Student: The target is a KTSC domain-containing protein from Pedobacter: MPSTAIAKIAYDKENEILMIEFQSGKIYYYMDVPEGVYLTLKTTRSKGGYFNKYIKGNYEFEELNLQ

The starting design is an antibody Fv: VH: EVQLVQSGAEVKKPGSSVKVSCKASGGTISSYTVSWVRQAPGQGLEWMGGIFPSFDVINYAQKFQGRVTITADESTSTAYMELSSLRSEDTAVYYCARLRPGGYDGGSWGQGTLVTVSS VL: NFMLTQPHSVSESPGKTVTISCTRSSGSIEDGYLYWYQQRPGSAPTTVIYRGTDRASGVPDRFSGSIDSSSNSASLTISGLKTEDEADYYCQSSGLTFLYAVFGGGTKLTVL

In silico complex, binder last:
């Protein structure tokens, strides 16, 4: 259910990088994400559900460890 | 081909601050990470921090946390690094480097800015 | 939270081959984007190898990079050594976004 609560998203079209900040404060960068995936995530009512089905496990990613 | 042009050498007193600029000529910084690296005389390269201006995400090396401020102005394709509370051991050449996320090219380095801290 | 260890210096004659190692202290060498830089005296560094094995633009093919997971190390190999190759060489590991970097201590290459 609310296991992946998204707080913020951003997208860099030139590099096809999707940034997701979760309610936990963790920030993830997903590589090679088509703009259409970002636009759908941006507008969907169930962002956590869409993320789990179509993004999680489908793209190379990095968690940014801010200190 | 992009050229990173840094501001000129500076001589500073202990306790003051310095702000070094890094302008991307013939390119942009908007979709790149700009990293700041310093090199004290006769020493190796030391990472200070970096900024990804597209998301305004900034990360600092722990050693410099609280003394360094990295910013960017995308409209002028210029990044800045400000180091405060300068000490003699901050005497170094300060470099910027522009790196593409994903590592799809080798990136580019600025020419370096000598900052000398002496009384 | 790891270190990259390089030999302090290496030397070899013109025409020969040298290998400079870069060993990661913890975690996998494959967990980062591995770069090699050349720095001649008085000059800014320039990239020789990116992503462990790819030559940067304009770099001669006698420069090559490799990764050895079993020794948790990267290597820069320079064949057909020329006197112009005399420089300091640094390895660096960074994440996908380059919002951190760890540098090796550097290796002075002397071409005798």

How does it sit on the target?

Tutor: All structures and outcomes here come from computation, not experiment. Numbering is sequential along each chain, and binder residues are labelled heavy or light.

In CDR-H2, heavy Phe55 lies across the target's strands, against Ala10, Tyr11, Asp12, Met19 and Tyr29, while heavy Phe52 meets target Asp12 and Tyr29. Heavy Ser31 hydrogen-bonds to target Asp12, heavy Arg100 to target Asn15, and light Tyr33 to target Glu60. In CDR-L3, light Leu96, Thr97 and Leu99 cover the area around target Tyr29, Met31, Glu62 and Leu64.

Student: Does heavy F52L+G106S leave binding unchanged?

Tutor: No, predicted binding goes down. Heavy Leu52 loses the ring's contacts with target Asp12 and Tyr29, and the light chain loses hydrogen bonds to target Glu60 and Glu62. Heavy position 106 has no lasting contact either way, so the missing ring is the likelier cause, though it isn't isolated.

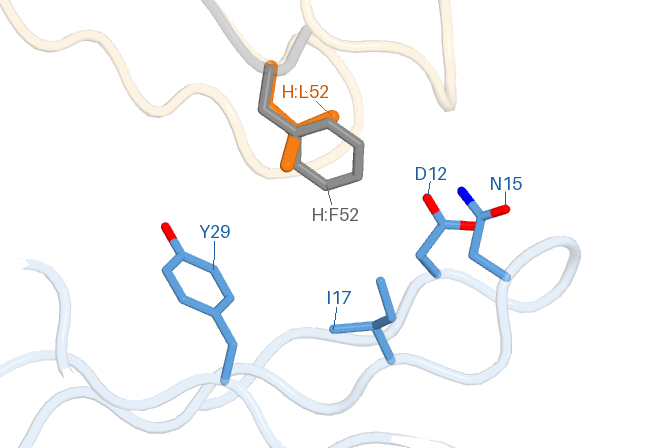
Heavy F52L, with the old side chain gray, the new one orange, and target Asp12, Asn15, Ile17 and Tyr29 blue. Here and below, any dashes link polar atoms that lie close in one sampled model; the discussion ignores those that don't recur across predictions.

Student: What consequence does heavy S30R+S31L+F55G have for binding?

Tutor: Predicted binding becomes far weaker, and the antibody can't be placed reliably. Leucine lacks the hydroxyl that heavy Ser31 offers target Asp12, and glycine removes the whole ring of heavy Phe55. Either loss could matter, as could the bulky arginine replacing heavy Ser30, which only grazes the target.

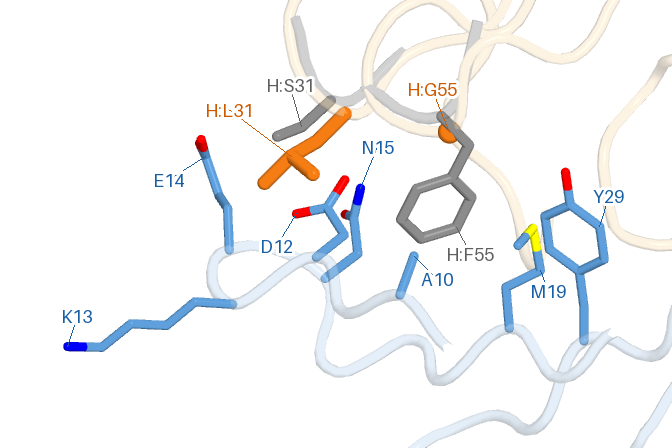
Heavy F55G and S31L laid onto the earlier pose, near target Ala10, Asp12, Glu14, Met19 and Tyr29.

Student: Is heavy S31M+P101Y+G102D likely to be harmful?

Tutor: Yes, it is predicted to bind worse, with an uncertain pose. The heavy Ser31 hydroxyl goes again, a large tyrosine replaces heavy Pro101 against target Ile17, and heavy Asp102 brings negative charge toward an acidic surface. Any of these might contribute. The starting design remains the running best.

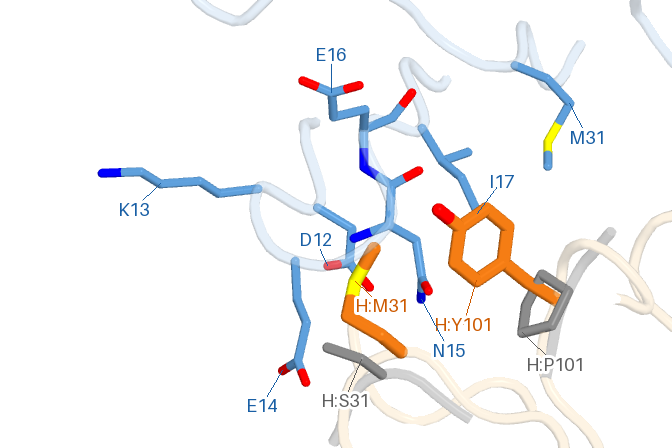
Heavy S31M and P101Y laid onto the earlier pose, near target Asp12, Asn15, Ile17 and Met31.

Student: How would you summarise the consequence of heavy I58A+G102R+Y104R?

Tutor: Greatly enhanced predicted binding, making this the running best. In CDR-H3, heavy Gly102 and Tyr104 only brush the target. Both arginines form salt bridges with target Asp32, and heavy Arg102 also rests against target Met31. Heavy position 58 stays marginal, beside target Leu66, and light Tyr33 loses its bond to target Glu60. Positive charge plausibly suits this acidic loop, but the three substitutions come together, so none can take the credit alone.

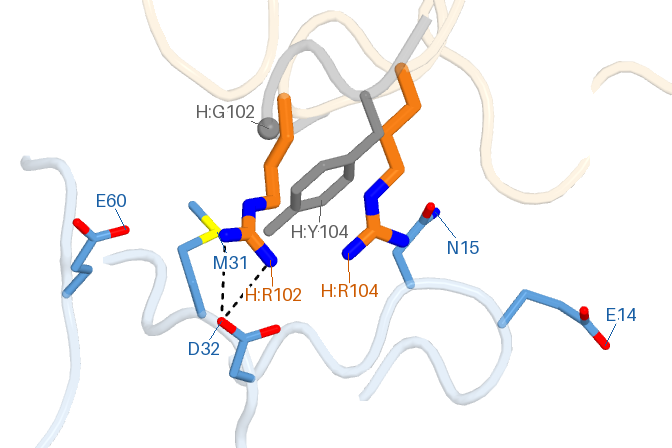
Heavy G102R and Y104R with target Asn15, Met31, Asp32 and Glu60.

Student: On that background, does heavy S31R+F55R+V57R leave binding unchanged?

Tutor: No, computed binding drops sharply, and no dependable pose emerges. Arginines replace the small hydrogen-bonding heavy Ser31, the broadly packed heavy Phe55, and heavy Val57 at the edge of target Met19 and Leu64. Long charged chains probably fit this partly hydrophobic face poorly, despite the acids nearby.

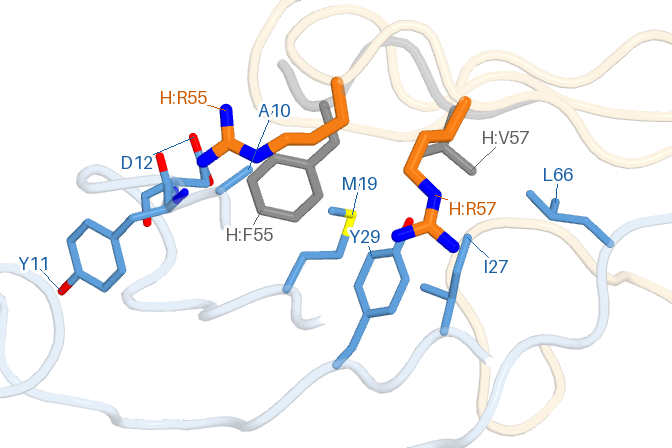
Heavy F55R and V57R laid onto the earlier pose, near target Ala10, Met19, Tyr29 and Leu66.

Student: What does heavy F55P + light L99Y do to binding?

Tutor: It is expected to become much weaker. Without a trustworthy pose, the reasons are inferences. Proline can't cover the strands as heavy Phe55 does and may distort CDR-H2, while tyrosine may be too large where light Leu99 meets target Leu64.

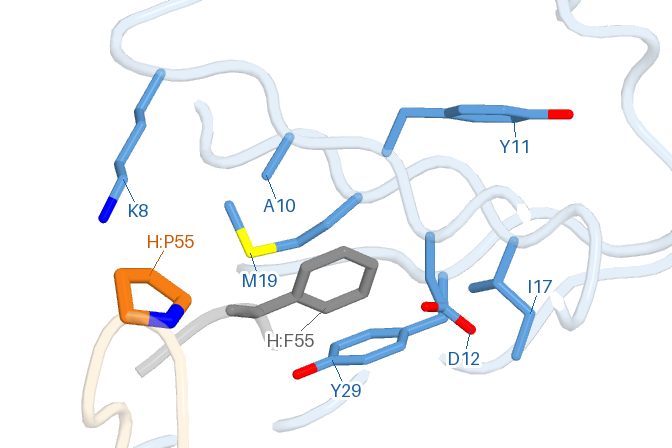
Heavy F55P laid onto the earlier pose, near target Ala10, Ile17, Met19 and Tyr29.

Student: Is heavy F55Q + light G95R likely to hurt?

Tutor: Yes, severely, according to the prediction. Light Arg95 might in principle pair with target Glu62, which the glycine skims, but there is no reliable pose to show it. Glutamine at heavy 55 offers a flexible, polar side chain to target Ile17, Met19 and Tyr29, which probably prefer the flat, nonpolar ring.

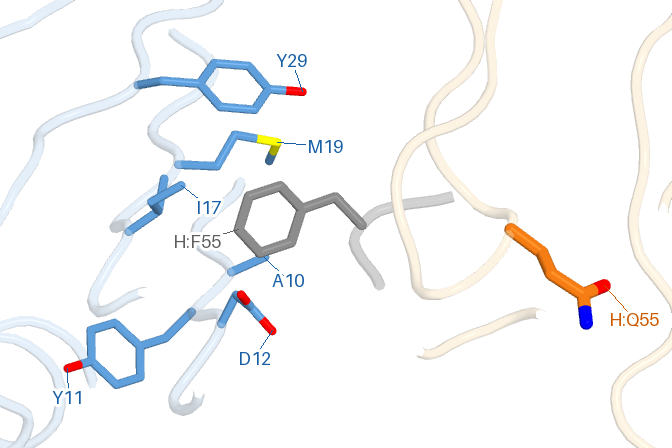
Heavy F55Q laid onto the earlier pose, near target Tyr11, Ile17, Met19 and Tyr29.

Student: Summarise the effect of heavy F55R + light L96K.

Tutor: Greatly reduced binding in the model, with the placement unresolved. Both substitutions swap hydrophobic side chains for charged ones, heavy Phe55 on the strands and light Leu96 against target Met31 and Glu62. Burying charge is costly, which could explain the decline.

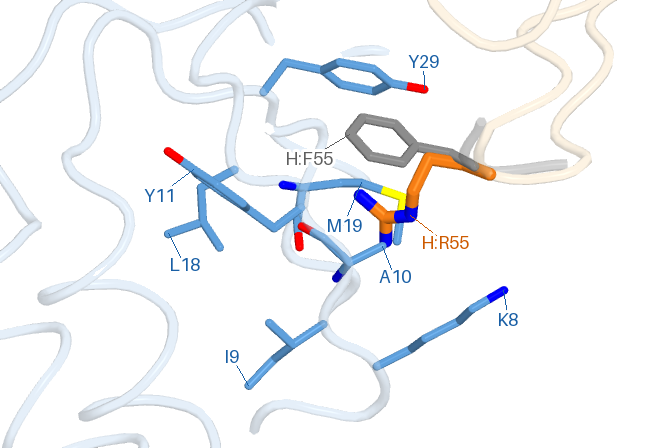
Heavy F55R laid onto the earlier pose, near target Lys8, Ala10, Met19 and Tyr29.

Student: Does heavy S54T+P101Q leave binding unchanged?

Tutor: Yes, predicted binding is about the same. In the running best, heavy Ser54 hydrogen-bonds to target Asp12, whereas threonine only leans on it. Heavy Gln101 trades the proline's contacts with target Asn15 and Ile17 for Met31. Target Asn15 loses its bond to heavy Arg100 but gains one to the backbone of heavy Arg102. These shifts seem to cancel, and neither substitution is kept.

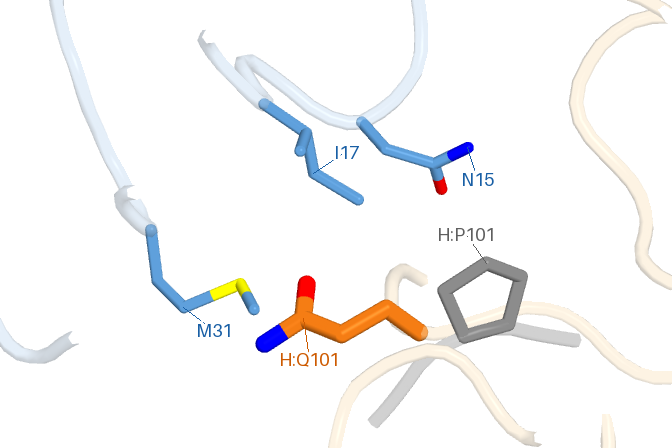
Heavy P101Q with target Asn15, Ile17 and Met31.

Student: What consequence does heavy F52H+V57L+P101Q have?

Tutor: Modelled binding becomes far weaker, and the pose is doubtful. Heavy P101Q is tolerated in the previous design, so suspicion falls on the others, or on the combination. Histidine makes heavy 52 smaller and more polar beside target Asp12, and leucine at heavy 57 adds bulk near target Met19 and Tyr29.

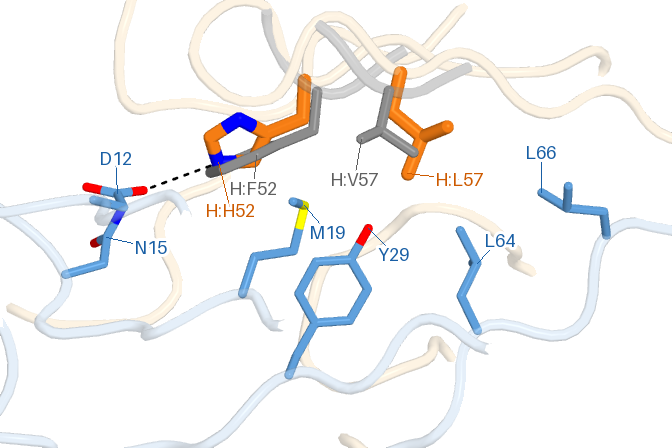
Heavy V57L and F52H with target Asp12, Met19, Tyr29 and Leu64.

Student: Is heavy R104K likely to be harmful?

Tutor: No, it is predicted to be about neutral. The salt bridge to target Asp32 disappears, and the lysine finds no stable partner. That particular bridge therefore seems dispensable here, perhaps because lysine keeps the charge and heavy Arg102 still reaches the same aspartate. The running best retains heavy Arg104.

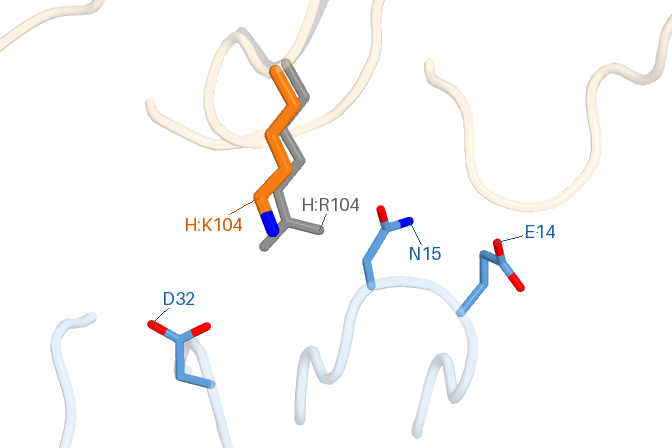
Heavy R104K with target Glu14, Asn15 and Asp32.

Student: How would you sum up light G95E?

Tutor: Essentially unaltered predicted binding, so it isn't carried forward. Light Gly95 hardly reaches target Glu62, and the glutamate puts a like charge close to it. You might expect repulsion, and the contacts don't explain why no penalty appears.

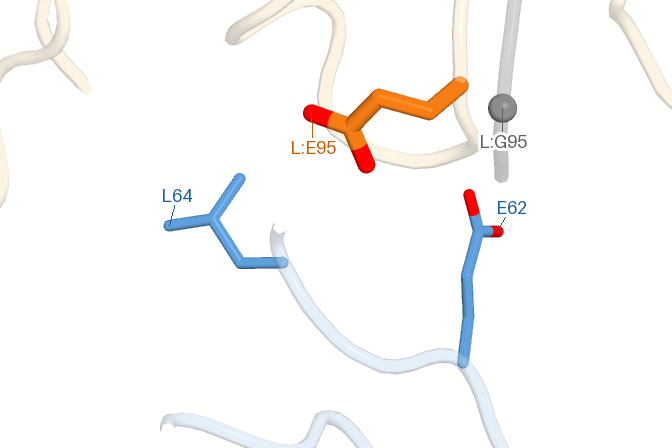
Light G95E with target Glu62 and Leu64.

Student: Does heavy F55V + light G95A+L96N leave binding unchanged?

Tutor: No, predicted binding falls steeply, leaving no convincing pose. Valine is hydrophobic but probably too short to span the patch under heavy Phe55. Asparagine also takes away the nonpolar surface that light Leu96 presents to target Met31, and light Ala95 may restrict the loop, so the blame can't be divided.

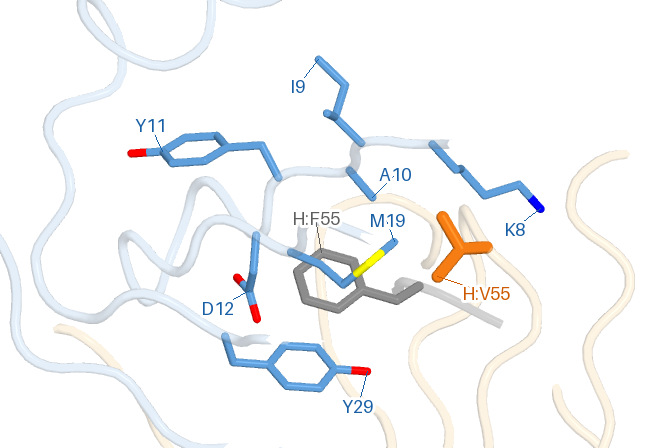
Heavy F55V with target Ala10, Tyr11, Met19 and Tyr29.

Student: What happens to binding with heavy S54D+F55G+R104A?

Tutor: It is computed to be far weaker, with no settled placement. Aspartate at heavy 54 would face target Asp12 with a like charge where serine donates a hydrogen bond. The heavy Phe55 ring and the heavy Arg104 charge vanish too, so all three are plausible causes.

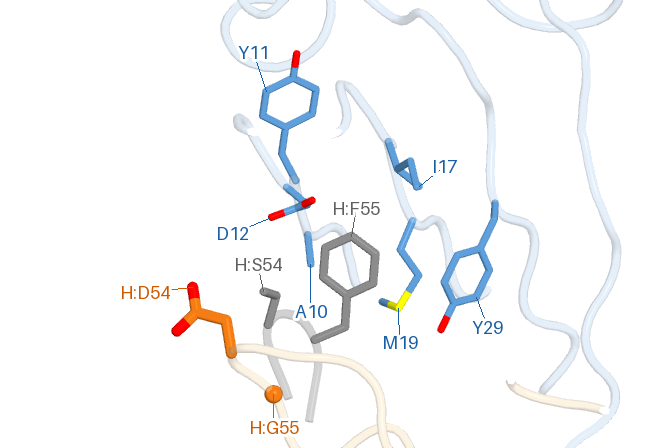
Heavy F55G and S54D laid onto the earlier pose, near target Asp12, Ile17, Met19 and Tyr29.

Student: Is heavy V57S likely to do harm?

Tutor: No, the prediction is roughly neutral. Heavy Val57 sits at the fringe of target Met19, Tyr29 and Leu64. Serine adds a hydrogen bond to that tyrosine, and light Thr97 gains a backbone bond to target Glu62. New hydrogen bonds may only repay those given up with water. The valine stays.

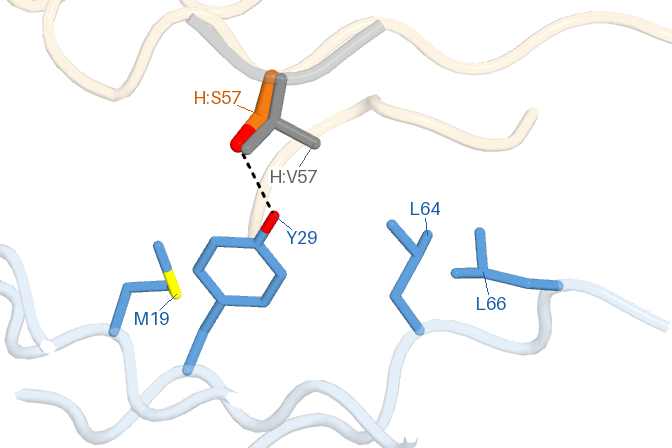
Heavy V57S with target Met19, Tyr29, Leu64 and Leu66.

Student: Summarise the consequence of heavy I29L+R102G.

Tutor: Enhanced predicted binding, and this becomes the running best. Returning heavy 102 to glycine gives up a salt bridge to target Asp32 and most of the contact with target Met31, while heavy 29 doesn't engage the target as either residue. The contacts don't account for the gain. Glycine might relax CDR-H3, or leucine might settle CDR-H1, but heavy Arg102 is evidently not essential.

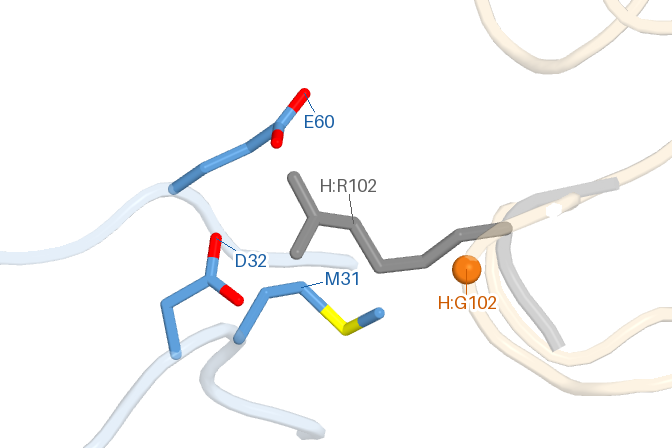
Heavy R102G with target Met31, Asp32 and Glu60.

Student: Does heavy P53V leave binding unchanged?

Tutor: No, predicted binding goes up, and the substitution is kept. Neither residue at heavy 53 holds a contact with the target. However, neighbouring heavy Phe52 gains packing against target Ile17 and Tyr29, and light Thr97 gains a hydrogen bond to target Glu62. Meanwhile heavy Pro101 leaves target Ile17, and light Tyr100 loses its bond to target Glu62. Removing proline's constraint may let CDR-H2 seat its rings better.

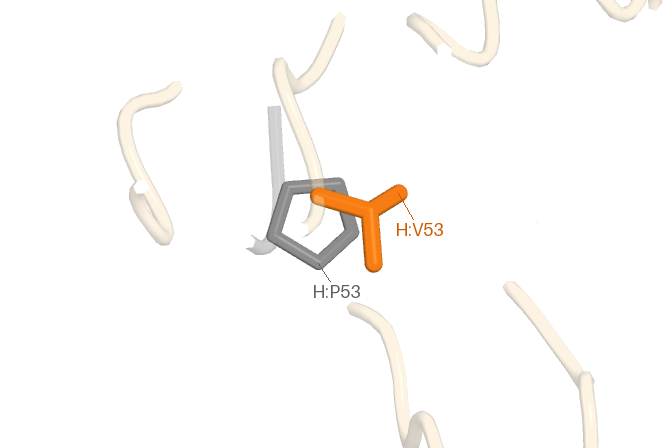
Heavy P53V, with no target residue near enough to be drawn.

Student: Which design ranks highest overall?

Tutor: The one carrying heavy I29L+P53V+I58A+Y104R, with the light chain unchanged. Its interface is confidently modelled, and it is predicted to bind far better than the start. Its sequence is: VH: EVQLVQSGAEVKKPGSSVKVSCKASGGTLSSYTVSWVRQAPGQGLEWMGGIFVSFDVANYAQKFQGRVTITADESTSTAYMELSSLRSEDTAVYYCARLRPGGRDGGSWGQGTLVTVSS VL: NFMLTQPHSVSESPGKTVTISCTRSSGSIEDGYLYWYQQRPGSAPTTVIYRGTDRASGVPDRFSGSIDSSSNSASLTISGLKTEDEADYYCQSSGLTFLYAVFGGGTKLTVL

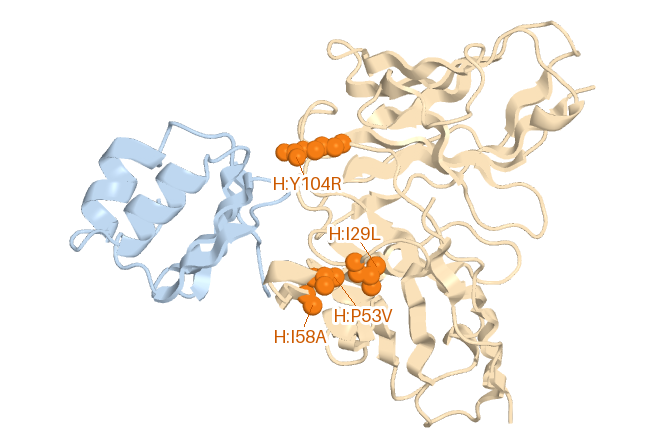
The whole final complex, with the target pale blue, the binder pale orange, and side chains that differ from the start as orange spheres.

Student: So what does this target want from a binder?

Tutor: The predictions favour aromatic rings at heavy 52 and 55, over the strand surface around target Ile17, Met19 and Tyr29. Every design replacing heavy Phe55 fares far worse, although each has other substitutions too. Beside them, nonpolar light Leu96 and Leu99 cover target Met31 and Leu64, and light Thr97 hydrogen-bonds to target Glu62.

Around that core, the favoured design has small hydroxyl side chains at heavy 31 and 54 for target Asp12, heavy Arg100 for target Asn15, and positive charge at heavy 104 near target Asp32, where lysine does about as well as arginine in the one background compared. Valine is preferred to proline at heavy 53, apparently acting through its neighbours.

The predictions argue against shrinking the core's hydrophobic side chains or making them polar or charged, and more tentatively against bulk at heavy 31. An extra hydrogen bond or salt bridge at the rim doesn't by itself promise a better design.